Tuning a helical minibinder against a DUF615 protein

The starting design is a 68-residue minibinder that lays its second helix against a largely helical patch of its target, a DUF615 domain-containing protein from Desulfobulbus sp.

Target sequence: MQLSRSEQKRRIRELEKLVQELVAMPEPVLARLPATAEIIDLVREAGSMKGGARKRQVKYITKLLRGQPVDDLYSFVSRRRGVALEENRARQELEYLRDALLNEALEQQQLHQRQGRDWEEGWQSRVAAEIGSRFPAVDSRALARLAWLYSRSRQKRYGREIFRMLRAAREQERIASRAEQHS

Starting binder: MSEIERQYEEARRKILRVEERIRERGGRITRDDREILRNYARQMRYLFRRYPEYARELRRLIRRILRQ

This is the structural model for those sequences.
Amino acid sequence: MQLSRSEQKRRIRELEKLVQELVAMPEPVLARLPATAEIIDLVREAGSMKGGARKRQVKYITKLLRGQPVDDLYSFVSRRRGVALEENRARQELEYLRDALLNEALEQQQLHQRQGRDWEEGWQSRVAAEIGSRFPAVDSRALARLAWLYSRSRQKRYGREIFRMLRAAREQERIASRAEQHS
Amino acid sequence: MSEIERQYEEARRKILRVEERIRERGGRITRDDREILRNYARQMRYLFRRYPEYARELRRLIRRILRQ
């Protein structure tokens, strides 16, 4: 079965794009590539190269892969793209929850300023309570306190800490869910 | 009433309560009011991502308030 010269050039360009994606991957991912140790070492080495040396190594790896079955490598990259999309969606959900908590605190601060009353870091946050119901491992009182601190100082570090806590709580729920399925 | 319709009505009420508070202060929109409304716009864009008509209606409402 012979391809036209145009089809051969297109296949080489696609394979080179695959190699470029592989060399950009972090070390733990490269260790799991469905490829020979020789290919994995060459990809790892290219990832630490710059400019012309990197380009030459990418082309060399592409040439080696032309003579090998590569369907497993394409499948590996395709699954990884799907995981990245899912991780993006999960991140957006946590950002939504953080922003909702911060906005609740901003509104409470605005209302209490109108009354000339201070309000306490132990306040009852509806959003923090809902987060606690969804993620039982989270310290919902600590979340509310951080939002209170944000409302008083507007420092971004408090929002970052809220996000870190949400991310940790989500990971603990994922671990617990996997353990329950194996029981 | 469906769950998404209930969420839409709740979101609408939250936005309208911000407008009411602005009116109670004489109608002047503060920097804090703008931050609260912009945060609502982002939250509702996410919440109604699968219901673009609801997201558009809420965004129009927020923009109307911000123009004042």
């Amino acid at each position: 079965m012979q391809l036209s010269r145009s089809e051969q050039k297109r296949r080489i360009r696609e394979l080179e794009k695959l190699v470029q994606e592989l060399v950009a991957m972090p070390e733990p991912v490269l260790a799991r590539l469905p490829a020979t140790a020789e290919i994995i070492d060459l990809v790892r080495e290219a990832g630490s190269m710059k400019g012309g040396a990197r380009k030459r190594q990418v082309k060399y790896i592409t040439k080696l892969l032309r003579g090998q079955p590569v369907d497993d490598l394409y499948s590996f990259v395709s699954r990884r793209r799907g995981v990245a999309l899912e991780e993006n969606r999960a991140r957006q959900e946590l950002e939504y929850l953080r922003d909702a908590l911060l906005n609740e605190a901003l509104e409470q601060q605005q209302l209490h300023q109108r009354q000339g009353r201070d309000w306490e870091e132990g306040w009852q946050s509806r959003v923090a309570a809902e987060i606690g119901s969804r993620f039982p491992a989270v310290d919902s009182r600590a979340l509310a306190r951080l939002a209170w601190l944000y409302s008083r100082s507007r420092q971004k570090r408090y929002g970052r800490e809220i996000f870190r806590m949400l991310r940790a709580a989500r990971e603990q729920e994922r671990i617990a869910s996997r353990a329950e399925q194996h029981s | 009433m469906s769950e998404i319709e209930r969420q839409y009505e709740e979101a609408r009420r939250k936005i309208l309560r911000v407008e009411e508070r602005i009116r109670e202060r004489g109608g002047r929109i503060t920097r804090d009011d703008r931050e609260i409304l912009r945060n609502y716009a982002r939250q509702m864009r996410y919440l109604f991502r699968r219901y673009p008509e609801y997201a558009r209606e809420l965004r129009r409402l927020i923009r109307r308030i911000l123009r004042q």

Along that helix, binder Tyr46 and Gln43 sit around target Tyr96, while binder Asn39 and Ile36 meet target Asn103. The binder's acidic Asp32 and Glu35 pair with Arg154 in a target loop. Helix 1 adds salt bridges from Arg21 to target Glu107 and from Glu24 to target Arg114.

All structures and binding effects here are computed, and none has been tested experimentally. Each mutant is built on the best design so far, called the template.

1. R42W+Y46R. Binder Arg42 forms a salt bridge with target Asp99, and Tyr46 rests against target Gln92, Glu93 and Tyr96. The predicted call is much weaker binding. The mutant has no reliable placement on the target. Losing a charge pair and an aromatic contact together may be too costly, though the two effects cannot be separated.

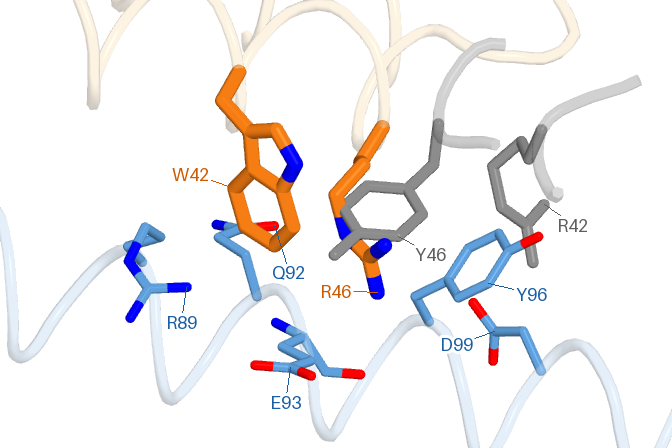
R42W+Y46R near target Gln92, Glu93, Tyr96 and Asp99, with old side chains in gray, new ones in orange and target residues in blue. Dashes in these pictures mark polar contacts in a single prediction; the text goes by what most predictions agree on, which may be fewer bonds.

2. Q43K+Y46V. Binder Gln43 lies against target Tyr96, Asp99 and Ala100 and hydrogen bonds to the Asp99 backbone, while Tyr46 covers the adjoining patch. This variant is one to drop, as it is predicted to bind far worse. No convincing complex emerges. Valine may be too short to replace the ring, or lysine's charge may sit poorly at position 43.

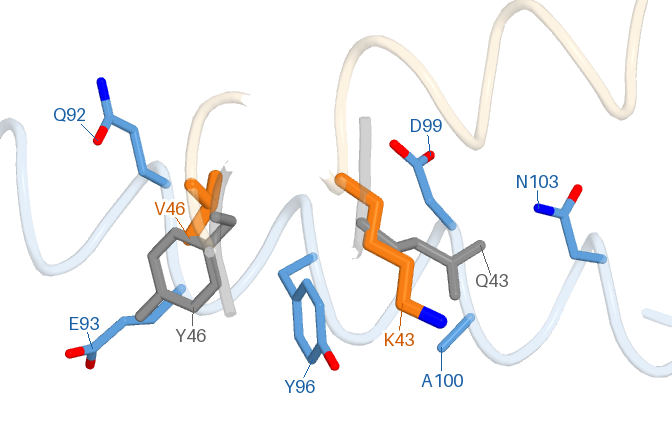
Q43K+Y46V beside target Gln92, Glu93, Tyr96, Asp99 and Ala100.

3. I36T+Q43S. Binder Ile36 nestles among target Asn103, Leu106 and Glu107, and Gln43 reaches target Tyr96, Asp99 and Ala100. Once these mutations are made, the modeled interaction is severely undermined, and the binder's position becomes uncertain. Both replacements are small and polar, so they probably cover too little of the target helix.

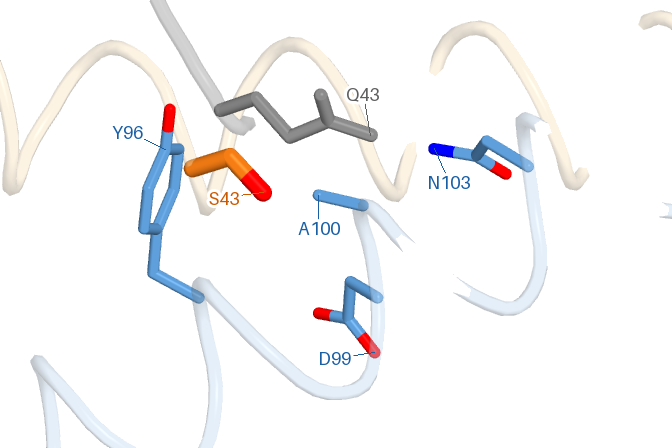
Q43S with target Tyr96, Asp99, Ala100 and Asn103.

4. E35I. Binder Glu35 touches target Leu106, hydrogen bonds to Tyr150 and forms a salt bridge with Arg154. Predicted affinity increases, and this mutant becomes the template. Ile35 keeps only the Leu106 contact, which suggests that a nonpolar partner for that leucine is worth more than the polar links. Elsewhere, binder Arg21 settles against target Glu107, and Arg42 comes near the similarly charged target Arg98.

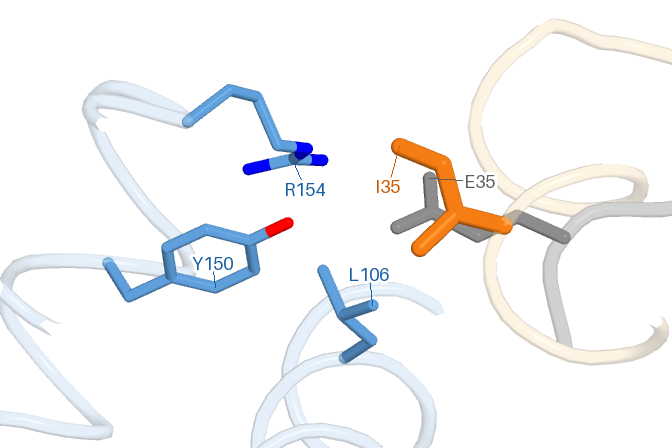
E35I with target Leu106, Tyr150 and Arg154.

5. D32N. Binder Asp32 makes a salt bridge with target Arg154. The prediction here is a large loss of binding, with no dependable pose. Asparagine is about the size of aspartate but neutral, so the negative charge is probably what matters, perhaps especially now that Glu35 is gone.

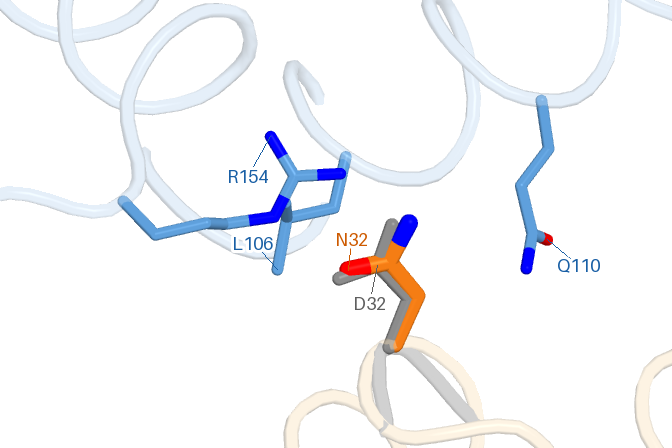
D32N laid onto the template's pose, near target Leu106, Gln110 and Arg154.

6. R21Y+L47M. Binder Arg21 pairs with target Glu107 and hydrogen bonds to Gln110, while Leu47 on helix 2 only grazes target Tyr96. The variant is dropped, being expected to bind worse. Tyr21 now leans on target Gln110 and Arg114, and Met47 makes fuller contact with Tyr96. The added packing may not repay the lost salt bridge, although either mutation could be responsible.

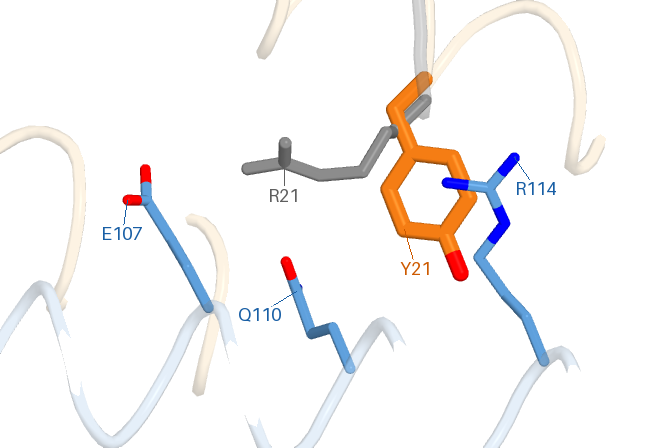
R21Y with target Glu107, Gln110 and Arg114.

7. D33F+Q43K. Binder Asp33 hydrogen bonds to target Gln110, and Gln43 to the backbone of target Asp99. With both changes in place, the computed interaction is greatly weakened, and no trustworthy arrangement is found. Phenylalanine cannot supply aspartate's hydrogen bond. Lys43 is again a suspect, but it is again accompanied by another mutation.

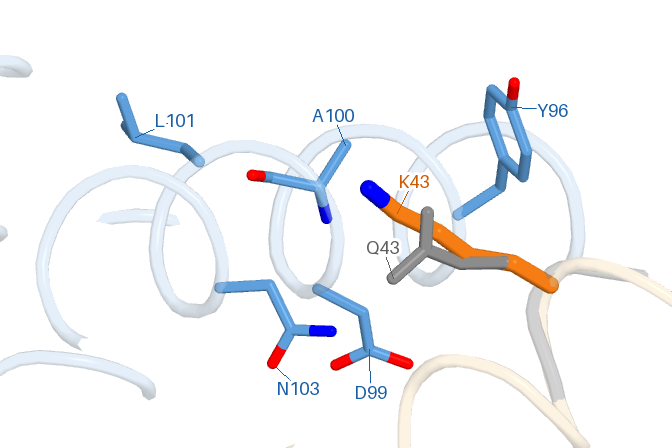
Q43K laid onto the template's pose, near target Tyr96, Asp99, Ala100 and Asn103.

8. D33S+N39D. Binder Asp33 bonds to target Gln110, while Asn39 touches target Asp99 and hydrogen bonds to Asn103. Predicted affinity falls far below the template's. The modeled complex is too uncertain to read, but an aspartate at 39 would plausibly repel target Asp99, and a serine at 33 might not reach Gln110.

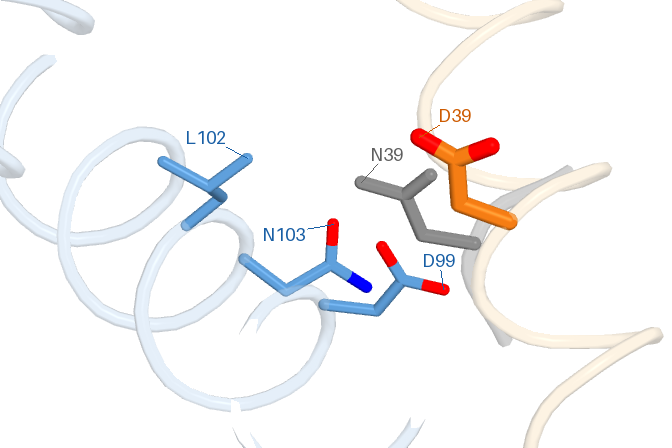
N39D laid onto the template's pose, near target Asp99, Leu102 and Asn103.

9. L47K. Binder Leu47 makes only glancing contact with target Tyr96. The predicted call is essentially no change in binding, so the template stays. Lys47 brushes the same ring just as lightly. This position seems to lie at the rim of the interface, where a charged tip can remain in water.

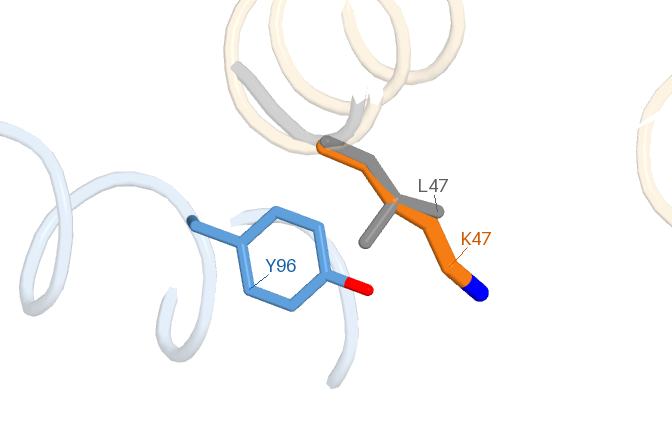
L47K beside target Tyr96.

10. V18A+N39D. Binder Val18 on helix 1 just reaches target Glu107, and Asn39 sits against target Asp99 and Asn103. This one is discarded, with far worse binding predicted and no well-defined pose. Asp39 could again be meeting a like charge, though trimming Val18 might also loosen the binder's own helices.

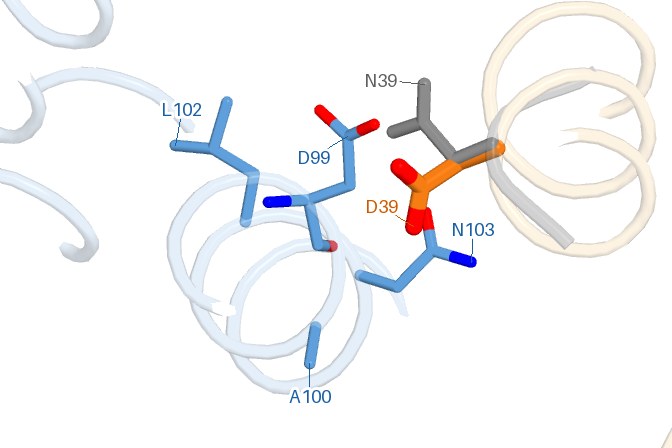
Target Asp99, Leu102 and Asn103 around N39D, shown in the template's pose.

11. Q43M+R49F. Binder Gln43 contacts target Tyr96, Asp99 and Ala100, whereas Arg49, in the loop after helix 2, has no lasting partner on the target. Once the pair is introduced, the predicted interaction is greatly strengthened, and both mutations join E35I in the template. Met43 keeps the same neighbors without the backbone hydrogen bond, and Phe49 lies against target Arg89. Methionine's flexible, nonpolar chain may suit the tyrosine and alanine surface, and aromatic rings often sit well on arginine, but the gain can be assigned only to the pair.

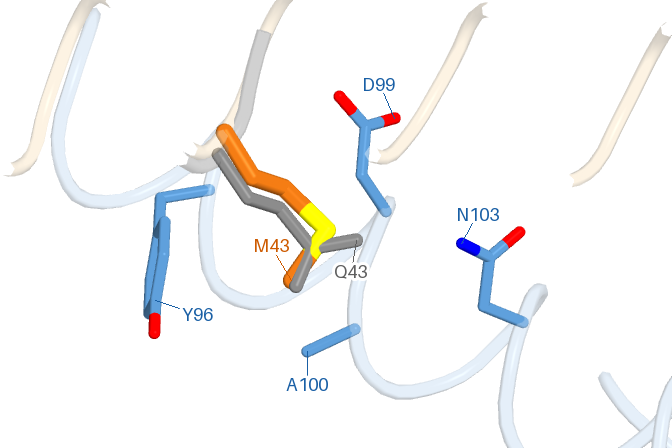
Q43M with target Tyr96, Asp99, Ala100 and Asn103.

12. I4V+Y46F. Binder Ile4 on helix 1 makes no consistent target contact, while Tyr46 spans target Arg89, Gln92, Glu93 and Tyr96. Computed affinity roughly matches that of the template, which is retained. Val4 stays out of the interface, Phe46 keeps all those neighbors except Arg89, and binder Arg31 picks up a contact with target Arg154. The ring at 46 appears to matter more than its hydroxyl.

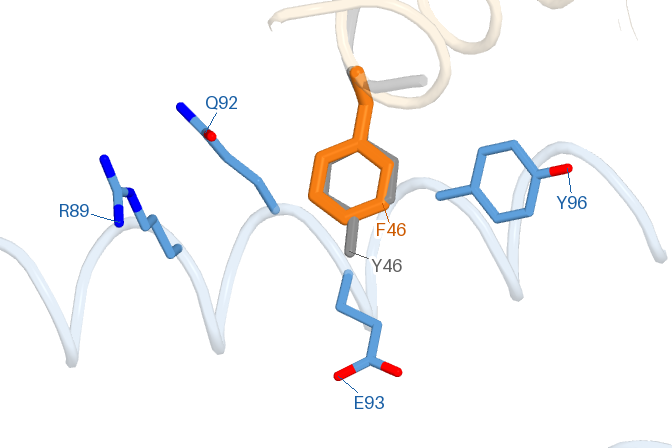
Y46F with target Arg89, Gln92, Glu93 and Tyr96.

13. R42K+F49L. Binder Arg42 pairs with target Asp99 close to Arg98, and Phe49 rests on target Arg89. The prediction is about the same binding, so neither mutation is carried forward. Lys42 preserves the salt bridge and remains near Arg98, Leu49 loses steady contact, and binder Lys14 approaches the positive target Arg126. Either basic residue seems to serve at 42, and the Phe49 contact looks dispensable in this setting.

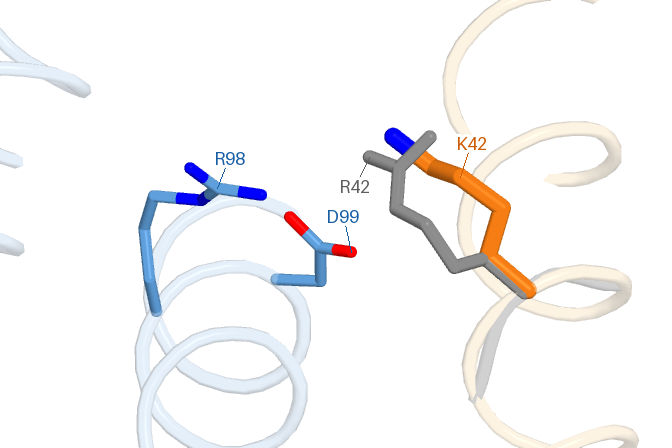
R42K beside target Arg98 and Asp99.

14. D32F. Binder Asp32 lies against target Arg154 and pairs with its charge. The variant is set aside, as it is expected to bind far worse. The binder adopts a different pose, with Phe32 on target Ile175. Removing the salt bridge likely releases an anchor, and the new hydrophobic contact does not appear to compensate.

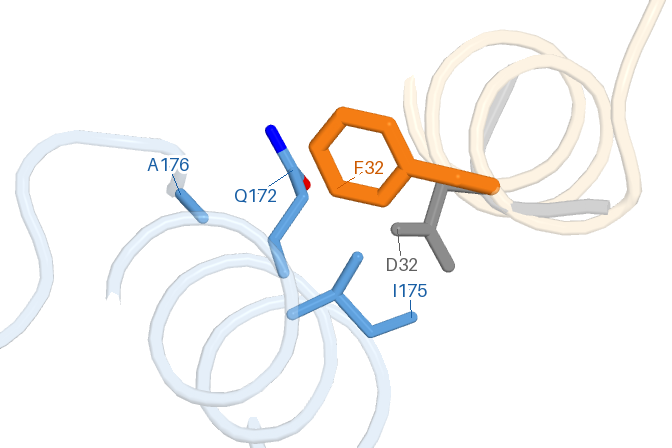
D32F near target Gln172, Ile175 and Ala176, with the template laid onto the mutant's pose.

15. N39D. Binder Asn39, which touches target Asp99 and hydrogen bonds to Asn103, now changes alone. With this mutation made, the modeled interaction is badly undermined and the binder cannot be placed with confidence. Aspartate has nearly the same shape, but it lacks the amide's hydrogen bond donor and brings a negative charge next to Asp99. That probably explains the loss, and it could be enough to account for mutants 8 and 10.

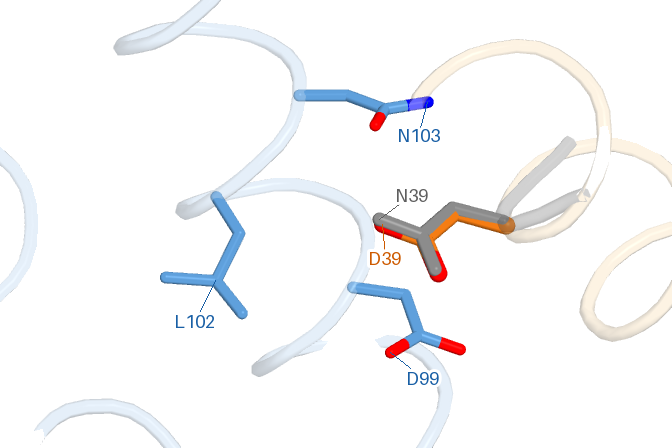
N39D among target Asp99, Leu102 and Asn103, overlaid on the template's pose.

16. D32L+F49V. Binder Asp32 holds target Arg154, and Phe49 meets target Arg89 at the other end of the interface. Predicted affinity drops steeply relative to the template. The pose changes, putting Leu32 against target Leu97, Val127 and Glu130 and leaving Val49 without a stable partner. The result fits a need for negative charge at 32, although F49V may contribute.

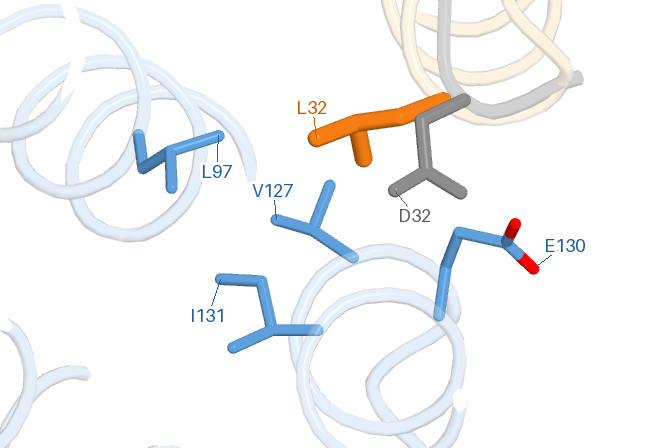
D32L near target Leu97, Val127, Glu130 and Ile131, with the template laid onto the mutant's pose.

The best design overall is mutant 11, which carries E35I+Q43M+R49F. Its interface is modeled with confidence, and it is predicted to bind far better than the starting design.

Final binder: MSEIERQYEEARRKILRVEERIRERGGRITRDDRIILRNYARMMRYLFFRYPEYARELRRLIRRILRQ

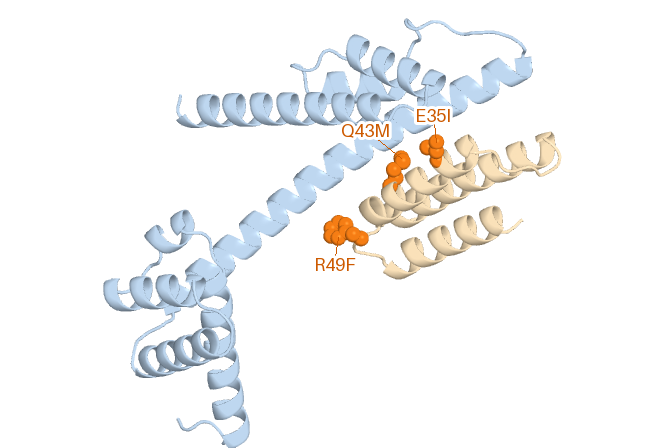
The whole final complex, with the target in pale blue, the binder in pale orange and side chains that differ from the start as orange spheres.

Against this target, the predictions favor a helix that combines specific polar anchors with nonpolar packing. The clearest anchors are binder Asp32, whose negative charge faces target Arg154, and Asn39, whose neutral amide meets target Asn103. For packing, they favor isoleucine at 35 against target Leu106, and Met43 over target Tyr96 and Ala100 in the company of Phe49, though leucine at 49 appears tolerated.

The best-ranked designs also keep an aromatic ring at binder position 46 and a positive charge at 42 for target Asp99. They retain Arg21, Asp33 and Ile36 around target Glu107 and Gln110, although the evidence for all these positions comes from paired mutations. Positions 4 and 47 look more forgiving. The predictions argue most directly against neutralizing position 32 or placing an acid at 39, and more tentatively against small polar residues at 36 and 43, lysine at 43, or losing the ring at 46.